The target is a putative pre-16S rRNA nuclease from Bacteroidota, or possibly one domain of it. The site combines a helical surface, rich in methionine and other nonpolar residues, with neighbouring strands and a loop that has both acidic and nonpolar side chains.

Target sequence: MAKIIGIDYGTRRCGIAETDDLQIIASALTTVPTNEIFKFLDDYCAKNSVEAAVIGLPVRMSGELNEVEEDILKFIKKFSNKHPKIRIERINEAFTSKLAMQTMIQSGANKKKRREKGNLDKISATLILQQYLENQRNILRNERR

The starting design is an 85-residue minibinder that meets this site with its first two helices.

Starting sequence: DEEEGFRAFEEYAREQLAKAKALFTRAKEEGGSEEHLRFLKNNVRFTIEIFEDLAGMPGFSPSLKELLKEYREIQKEVREYEASQ

Here is the predicted structure of the unmutated complex.
């Protein structure tokens, strides 16, 4: 069975998550500099069968929100041209609990003086992918009813 | 707020544990896939590291302590199963 990847696309860094090949669990994979995202994805897709890429919809309502979404749409266009068989999905990142969780996790890491780069980005990508898997399971349950 | 963050993390971690157990069951039924076991080890390790960062904070409830114990138990089980293959 093919994998699904989750992407939290940022201006400087992208968080990446992946499923297992049975699409049971979403797991943090890595964080990459945004300018290296295509190199990473090309290598990943050469080594793995990928069904879909799930990309977050930014929830911030500032001018940064508009600028990031423009970058995301350009990314999607180029990614789809390079990998036309991979389906693109979008997940709304309007999780108030996501922000609270990320802030708390960063506070814990700061108190332990741990500065692991990109853990929050990877968690965000995992949550995006986890929400997608849950949405798909809910659709299937409703169709069986 | 910090209370909401702990509640959200607990919900996340419980769902991840349930899914990790499901994948582990499938891996054992299918002959111990090395890819599934590697995936499980990485997934469980990542979440344990977050638990360890949060340990000692006022909001780190008894239920989170029990959940961390469950994560350490499945980590041990996966490692022991892998070693037996």
């Amino acid at each position: 069975m093919a994998k699904i990847i989750g992407i939290d696309y940022g201006t400087r860094r992208c968080g990446i998550a992946e499923t297992d090949d049975l699409q049971i669990i979403a797991s943090a994979l890595t964080t990459v500099p945004t300018n290296e995202i295509f190199k990473f994805l090309d290598d990943y897709c050469a080594k793995n069968s990928v069904e879909a890429a799930v990309i977050g919809l930014p929830v911030r309502m500032s001018g940064e929100l508009n600028e990031v979404e423009e970058d995301i749409l350009k990314f999607i266009k180029k990614f789809s041209n390079k990998h036309p068989k991979i389906r693109i999905e979008r997940i709304n990142e309007a999780f108030t609990s996501k922000l609270a969780m990320q802030t708390m996790i960063q506070s814990g890491a700061n108190k332990k003086k741990r500065r692991e780069k990109g853990n929050l980005d990877k968690i965000s990508a995992t949550l995006i992918l986890q929400q997608y898997l849950e949405n798909q399971r809910n659709i299937l349950r409703n169709e069986r009813r | 707020d910090e209370e909401e963050g702990f509640r959200a993390f607990e919900e996340y971690a419980r769902e991840q544990l349930a899914k990790a157990k499901a994948l582990f069951t499938r891996a054992k039924e299918e002959g111990g896939s090395e890819e599934h076991l590697r995936f499980l080890k990485n997934n469980v390790r990542f979440t344990i590291e977050i638990f360890e960062d949060l340990a000692g904070m006022p909001g780190f409830s008894p239920s989170l302590k029990e959940l961390l114990k469950e994560y350490r138990e499945i980590q041990k089980e996966v490692r022991e199963y892998e070693a037996s293959q």

All structures and binding effects here are model predictions, so experiments might show something different. Each trial mutates the best binder so far, called the working design.

## Trial 1

When Phe6Ala/Arg26Lys is introduced into the working design, predicted binding is weakened. In the binder's first helix, Phe6 rests against the target's Met104, which alanine hardly reaches. Lysine at 26 keeps arginine's contact with target Leu22. Losing the ring is the likelier cause, although contacts elsewhere also shift. The starting design stays.

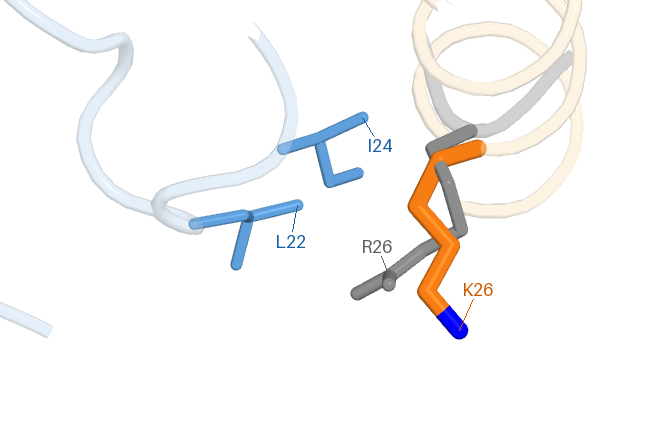
Arg26Lys near target Leu22 and Ile24, with the old side chain gray, the new one orange and target residues blue. In every panel, a dashed line is a polar contact in that particular model; the text counts only contacts that most of the models share.

## Trial 2

Next to the working design, the Tyr12Phe/Arg26Val variant is predicted to bind better. Tyr12, in the first helix, lies against the target's Met101, Thr126, Leu127 and Gln130. Phenylalanine, which lacks the hydroxyl, settles on Thr126 and Leu127, while Val26 still touches target Leu22. Both mutations make the surface less polar, which may suit these largely nonpolar partners, but their contributions cannot be separated. Both are carried forward.

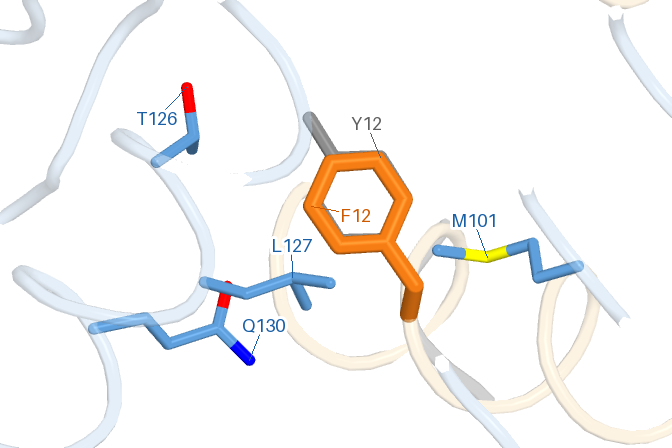
Tyr12Phe with target Met101, Thr126, Leu127 and Gln130.

## Trial 3

Phe39Tyr/Phe46Trp leaves a much weaker predicted binder. Both positions are in the second helix. Tyr39 keeps phenylalanine's contacts and adds hydrogen bonds to target Ser27 and the backbone of Glu18 and Asp20. Trp46 adds target Thr126 to its neighbours Ala28 and Ile123. Yet binder Ile50 loses target Ile123, and binder Asp53 loses its salt bridge to target Arg114. The bulkier tryptophan may displace this helix. Neither mutation is kept.

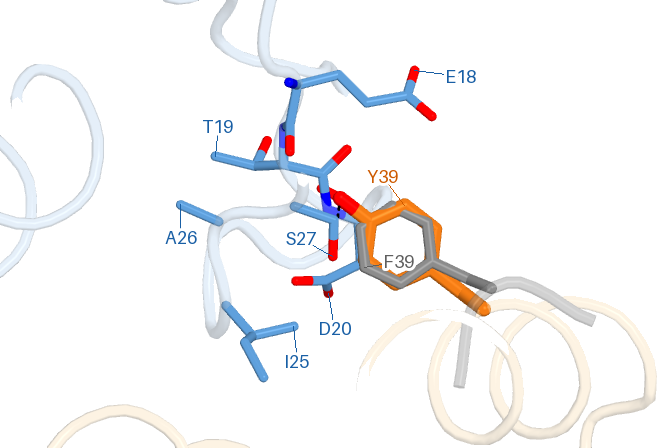
Phe39Tyr with target Glu18, Thr19, Asp20, Ile25, Ala26 and Ser27.

## Trial 4

Consider Glu4Thr/Ala55Glu. Predicted affinity is neither raised nor lowered. Near the start of the first helix, Thr4 touches target Ser97 as well as glutamate's partner, Ala100. Position 55, in a loop, only grazes target Lys112 with either side chain, so the new charge forms no salt bridge. The working design is unchanged.

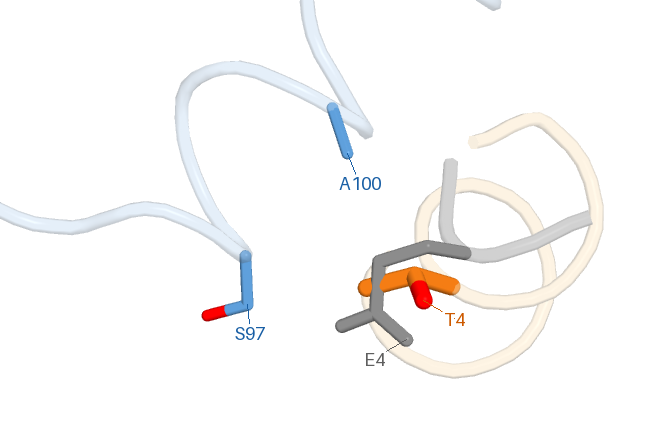
Glu4Thr with target Ser97 and Ala100.

## Trial 5

The predicted outcome of Leu23Val/Glu52Leu is a loss of binding. Leu23, in the first helix, spans the target's Asp20 and Ile24, whereas the shorter valine reaches only Ile24. Binder His36 also loses target Leu22. Position 52, in the second helix, stays at the fringe near target Lys112. Poorer coverage of the target loop may explain the loss, and the pair is dropped.

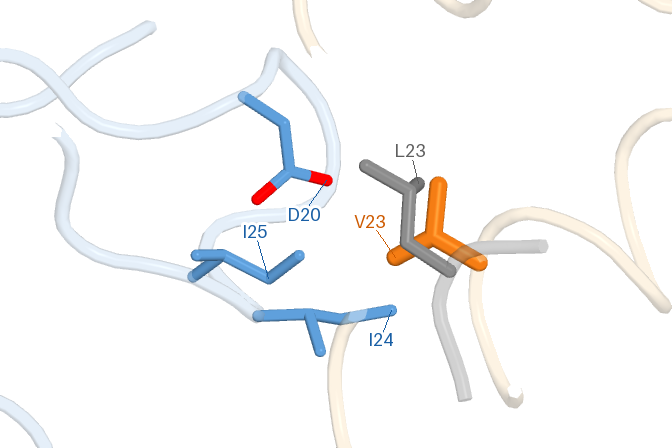
Leu23Val with target Asp20, Ile24 and Ile25.

## Trial 6

When Glu4His/Leu54Tyr is introduced, predicted binding is essentially unchanged. His4 largely gives up the contact with target Ala100. In the second helix, Tyr54 keeps leucine's partner, target Met104, and adds Ile105, but binder Ile50 loses that same isoleucine. Contacts seem to be exchanged with no net benefit, and the working design stands.

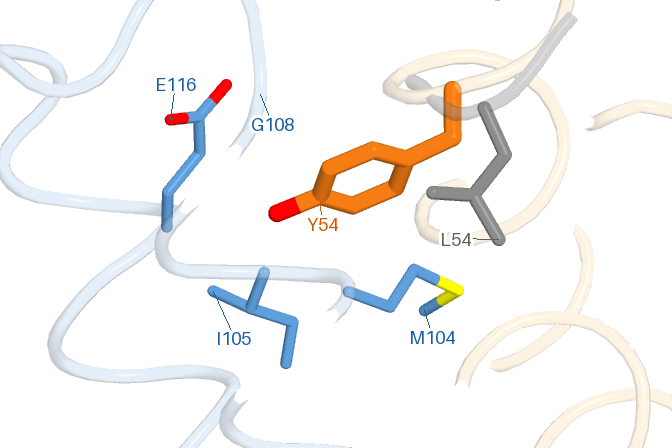
Leu54Tyr with target Met104, Ile105, Gly108 and Glu116.

## Trial 7

Next to the working design, the Lys19Asn/Phe39Tyr variant is predicted to bind about equally well. In the first helix, Lys19 lies on target Ile24 and Ile25, close to the like-charged Arg137. Asparagine hydrogen-bonds to that arginine but loses Ile24. Tyr39 here loses target Ile25 and Ser27. Tyrosine can thus be tolerated, at least alongside Asn19, which adds to the suspicion of Trp46 in trial 3. Neither mutation is adopted.

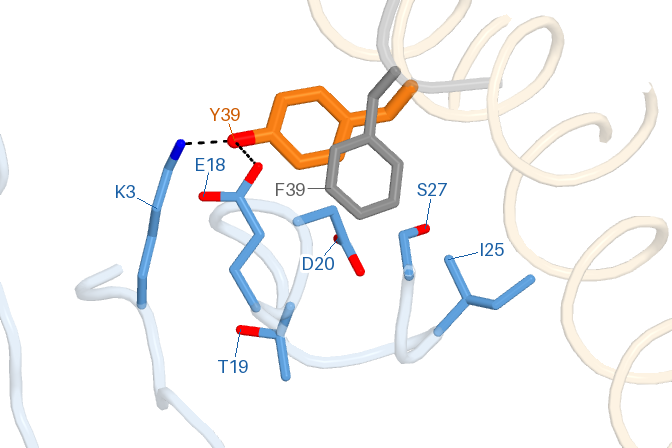
Phe39Tyr with target Lys3, Glu18, Thr19, Asp20, Ile25 and Ser27.

## Trial 8

Leu23Lys/Glu52Asp leaves a weaker predicted binder. Lys23 forms salt bridges with target Asp20 and Asp21, but trades Ile24 for Ile25, and binder Val26 and His36 both lose target Leu22. Asp52 has no stable partner. Exposed salt bridges compete with water and may not repay the disturbed nonpolar packing. Both mutations are discarded.

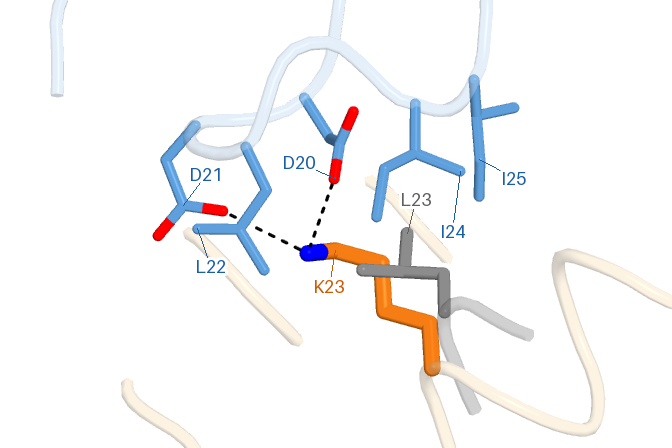
Leu23Lys with target Asp20, Asp21, Leu22, Ile24 and Ile25.

## Trial 9

Consider Ala8Ser/Glu15Arg, both in the first helix. Predicted affinity stays about level. Ser8 keeps target Met101 but loses Ser97. Arg15 still lies against target Gln130 and removes a negative charge near target Glu134, though no salt bridge forms. Relieving that repulsion brings no evident gain in this pairing, so the working design remains.

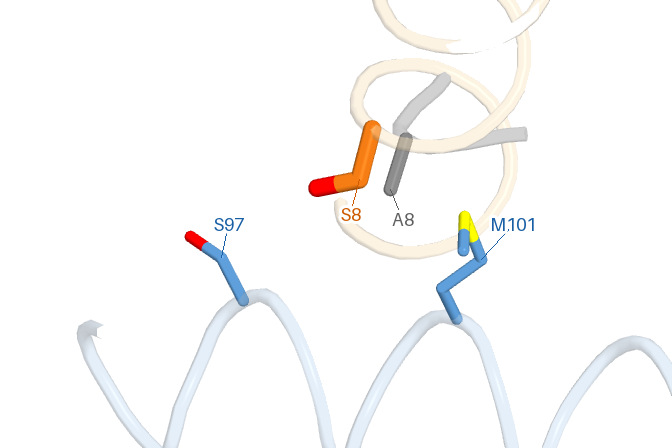
Ala8Ser with target Ser97 and Met101.

## Trial 10

The predicted outcome of Phe39Lys/Leu54Trp is a large loss of binding. Lys39 forms a salt bridge with target Glu18, but sits near the like-charged Lys3 and abandons Thr19, Ile25 and Ser27. Trp54 touches target Met104 and Ile105, as the tolerated tyrosine did. Replacing the broad ring at 39 with a flexible, charged chain is the likelier problem, though tryptophan's bulk may contribute. The pair is rejected.

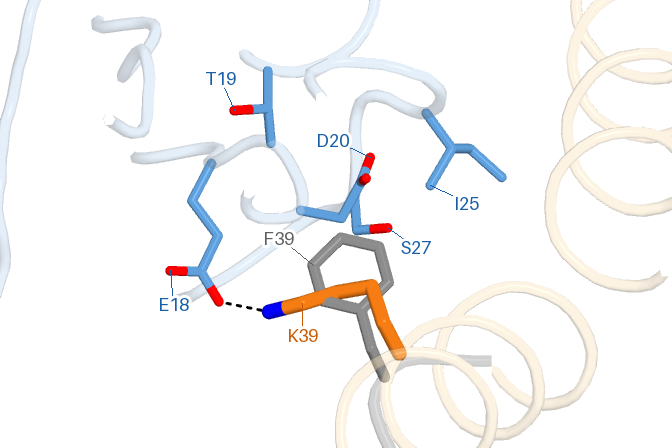
Phe39Lys with target Glu18, Thr19, Asp20, Ile25 and Ser27.

## Trial 11

When Gln16Phe/Phe39Tyr is introduced, predicted binding is greatly weakened. The binder can no longer be placed reliably, so its new contacts are unknown. In the first helix, Gln16 normally touches target Ile25 and hydrogen-bonds to Gln130 and the backbone of Ala26. Phenylalanine cannot make those bonds. Since Tyr39 is tolerated in trial 7, losing the glutamine is the more plausible cause. Neither mutation is retained.

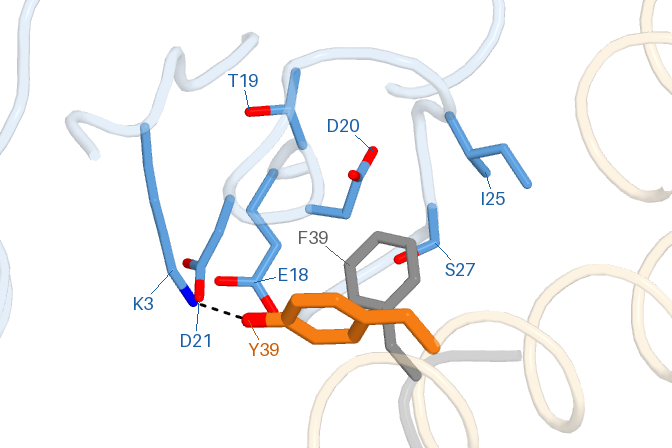
Phe39Tyr with target Lys3, Glu18, Thr19, Asp20, Asp21, Ile25 and Ser27.

## Trial 12

Next to the working design, the Phe6Trp/Glu15Thr variant has similar predicted binding. Trp6 covers target Met104 as phenylalanine does, consistent with a need for a large nonpolar side chain that alanine cannot meet. Thr15 removes the charge near target Glu134 but scarcely reaches Gln130. The working design carries on unchanged.

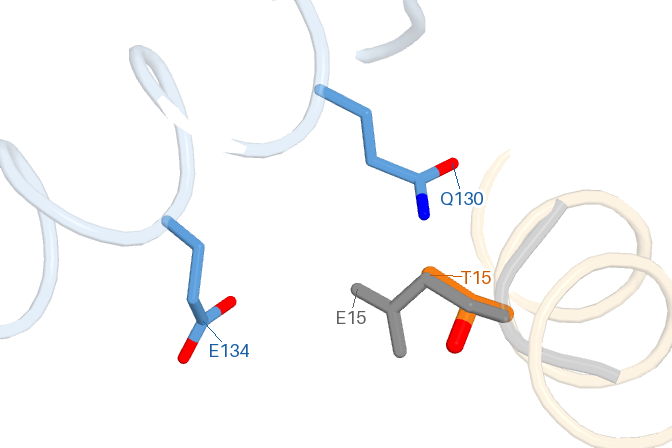
Glu15Thr with target Gln130 and Glu134.

## Trial 13

Phe9Trp/Leu23His leaves a far weaker predicted binder. In the first helix, Phe9 lies against target Met101 and Met104, and tryptophan extends to Ile105. Binder Asp53 meanwhile loses target Ala109 and its salt bridge to Arg114, perhaps because the larger ring crowds the interface. His23 keeps target Asp20 but loses Ile24. Either mutation could be responsible, and both are dropped.

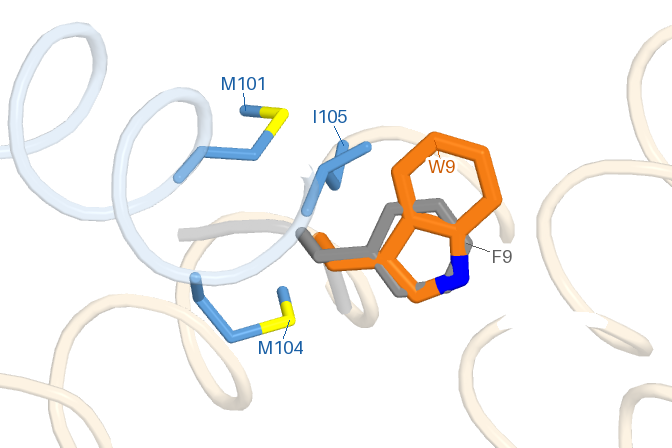
Phe9Trp with target Met101, Met104 and Ile105.

## Trial 14

Consider Lys19Arg/Ala22Glu. Predicted affinity is raised. Arg19 keeps target Ile24 and Ile25 and now also lies against Arg137, as arginines can do by stacking their flat ends despite like charges. One helical turn along, Glu22 reaches target Ile24, which alanine only brushes. The binder also gains hydrogen bonds from the Phe12 backbone to target Gln130 and from Asn43 to the target's Ala26 backbone. The longer side chains may together seat the binder more closely. This variant becomes the working design.

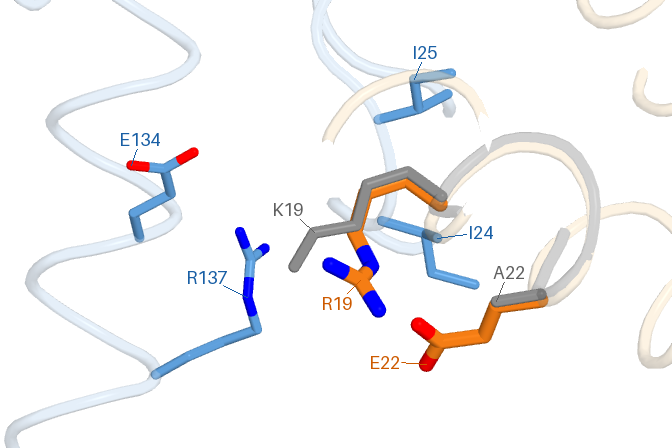
Lys19Arg/Ala22Glu with target Ile24, Ile25, Glu134 and Arg137.

## Trial 15

The predicted outcome of Phe12Tyr/Arg19Lys is a loss of binding. Tyr12 loses the contact and backbone hydrogen bond with target Gln130, and Lys19 no longer lies against target Arg137. Hydrogen bonds from binder Gln16 to target Gln130 and from binder Asn43 to target Ala26 also disappear. Since Val26 and Glu22 are still present, Phe12, Arg19 or both appear to matter in their own right. Both stay.

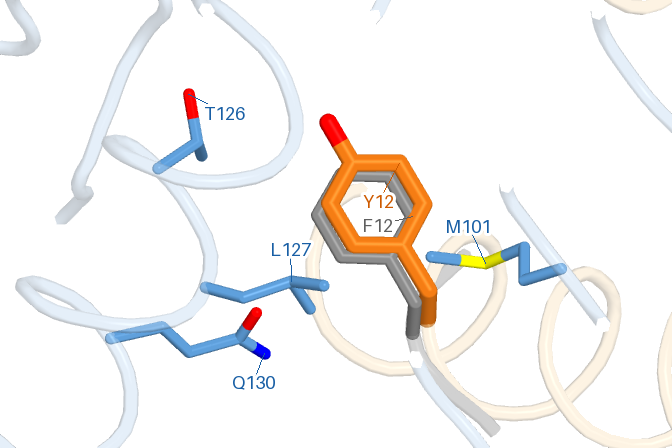
Phe12Tyr with target Met101, Thr126, Leu127 and Gln130.

## Trial 16

When Phe12Met/Glu49Asp is introduced, predicted binding is weakened. Met12 keeps target Met101 and Leu127 but loses Thr126 and Gln130, and binder Gln16 loses its bond to target Ala26. In the second helix, Asp49 gains a backbone hydrogen bond to target Lys113, where glutamate only skims Arg114. Position 12 may need a ring's shape as well as nonpolar character. Neither mutation is kept.

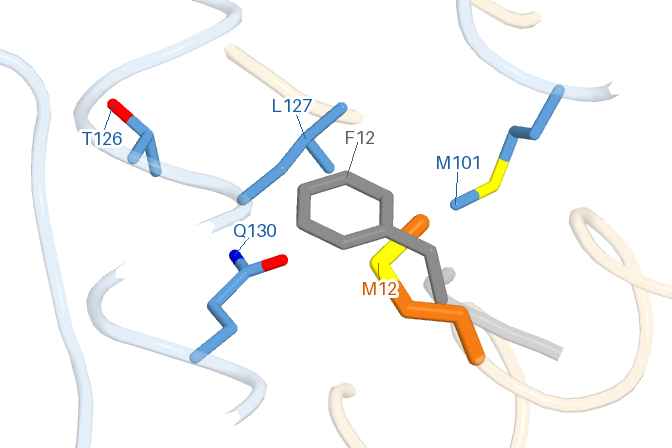
Phe12Met with target Met101, Thr126, Leu127 and Gln130.

## Trial 17

Next to the working design, the Asp53Trp/Leu54Val variant is predicted to bind about as well. Trp53 gives up target Ala109 and the salt bridge to Arg114, lying instead against Ile105, Arg114 and Asn119. Val54 keeps target Met104 and adds Ile105. Packing apparently can substitute for the charge pair, so losing that bridge may not by itself explain trials 3 and 13. The working design is retained.

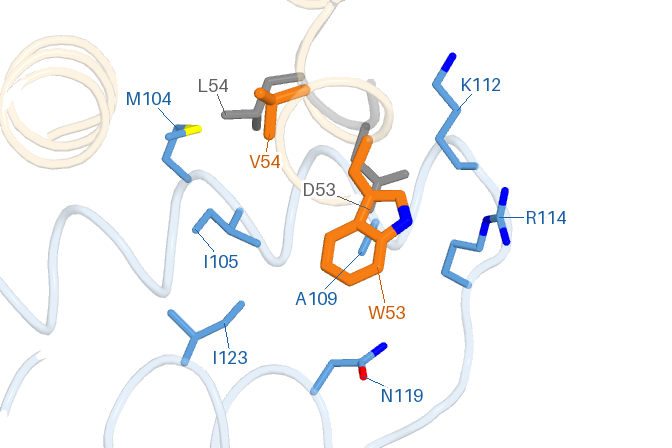
Asp53Trp/Leu54Val with target Met104, Ile105, Ala109, Lys112, Arg114, Asn119 and Ile123.

## The resulting design

The best design comes from trial 14 and carries Tyr12Phe/Lys19Arg/Ala22Glu/Arg26Val. It is predicted to bind better than the start, with a confidently modelled interface.

Final sequence: DEEEGFRAFEEFAREQLARAKELFTVAKEEGGSEEHLRFLKNNVRFTIEIFEDLAGMPGFSPSLKELLKEYREIQKEVREYEASQ

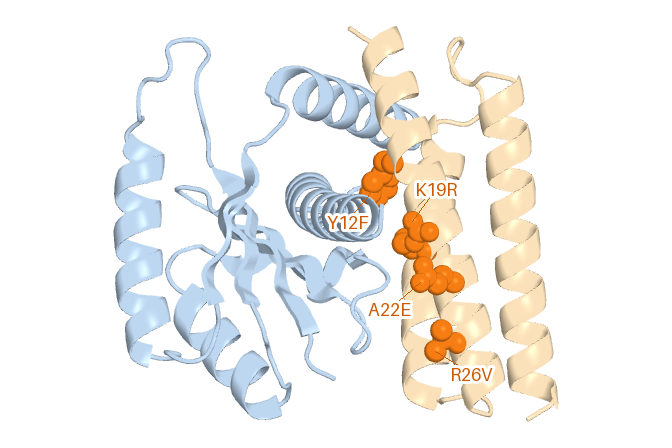
The whole final complex, with the target pale blue, the binder pale orange and side chains that differ from the start as orange spheres.

## What this target wants

Because mutations come in pairs, preferences at single positions are inferences. On the target's helices, the predictions favor an aromatic ring at binder position 6 and phenylalanine at 9, 12 and 46, covering target Met101, Met104, Ile123 and Leu127. Binder Ile50, never varied, adds to this packing.

Along the target's loop and strands, they favor a ring at 39, most safely phenylalanine, and Leu23, Arg19 and Glu22 around target Ile24. Between the two regions, binder Gln16 and the unvaried Asn43 supply hydrogen bonds to the target backbone. Positions 4, 8, 15, 53, 54 and 55 appear more permissive.

The predictions argue against shrinking position 6, enlarging 9 or 46 to tryptophan, replacing Gln16 with a nonpolar ring, and trading the packing at 23 or 39 for salt bridges. They favor side chains that fit the surface while leaving their neighbours' contacts intact.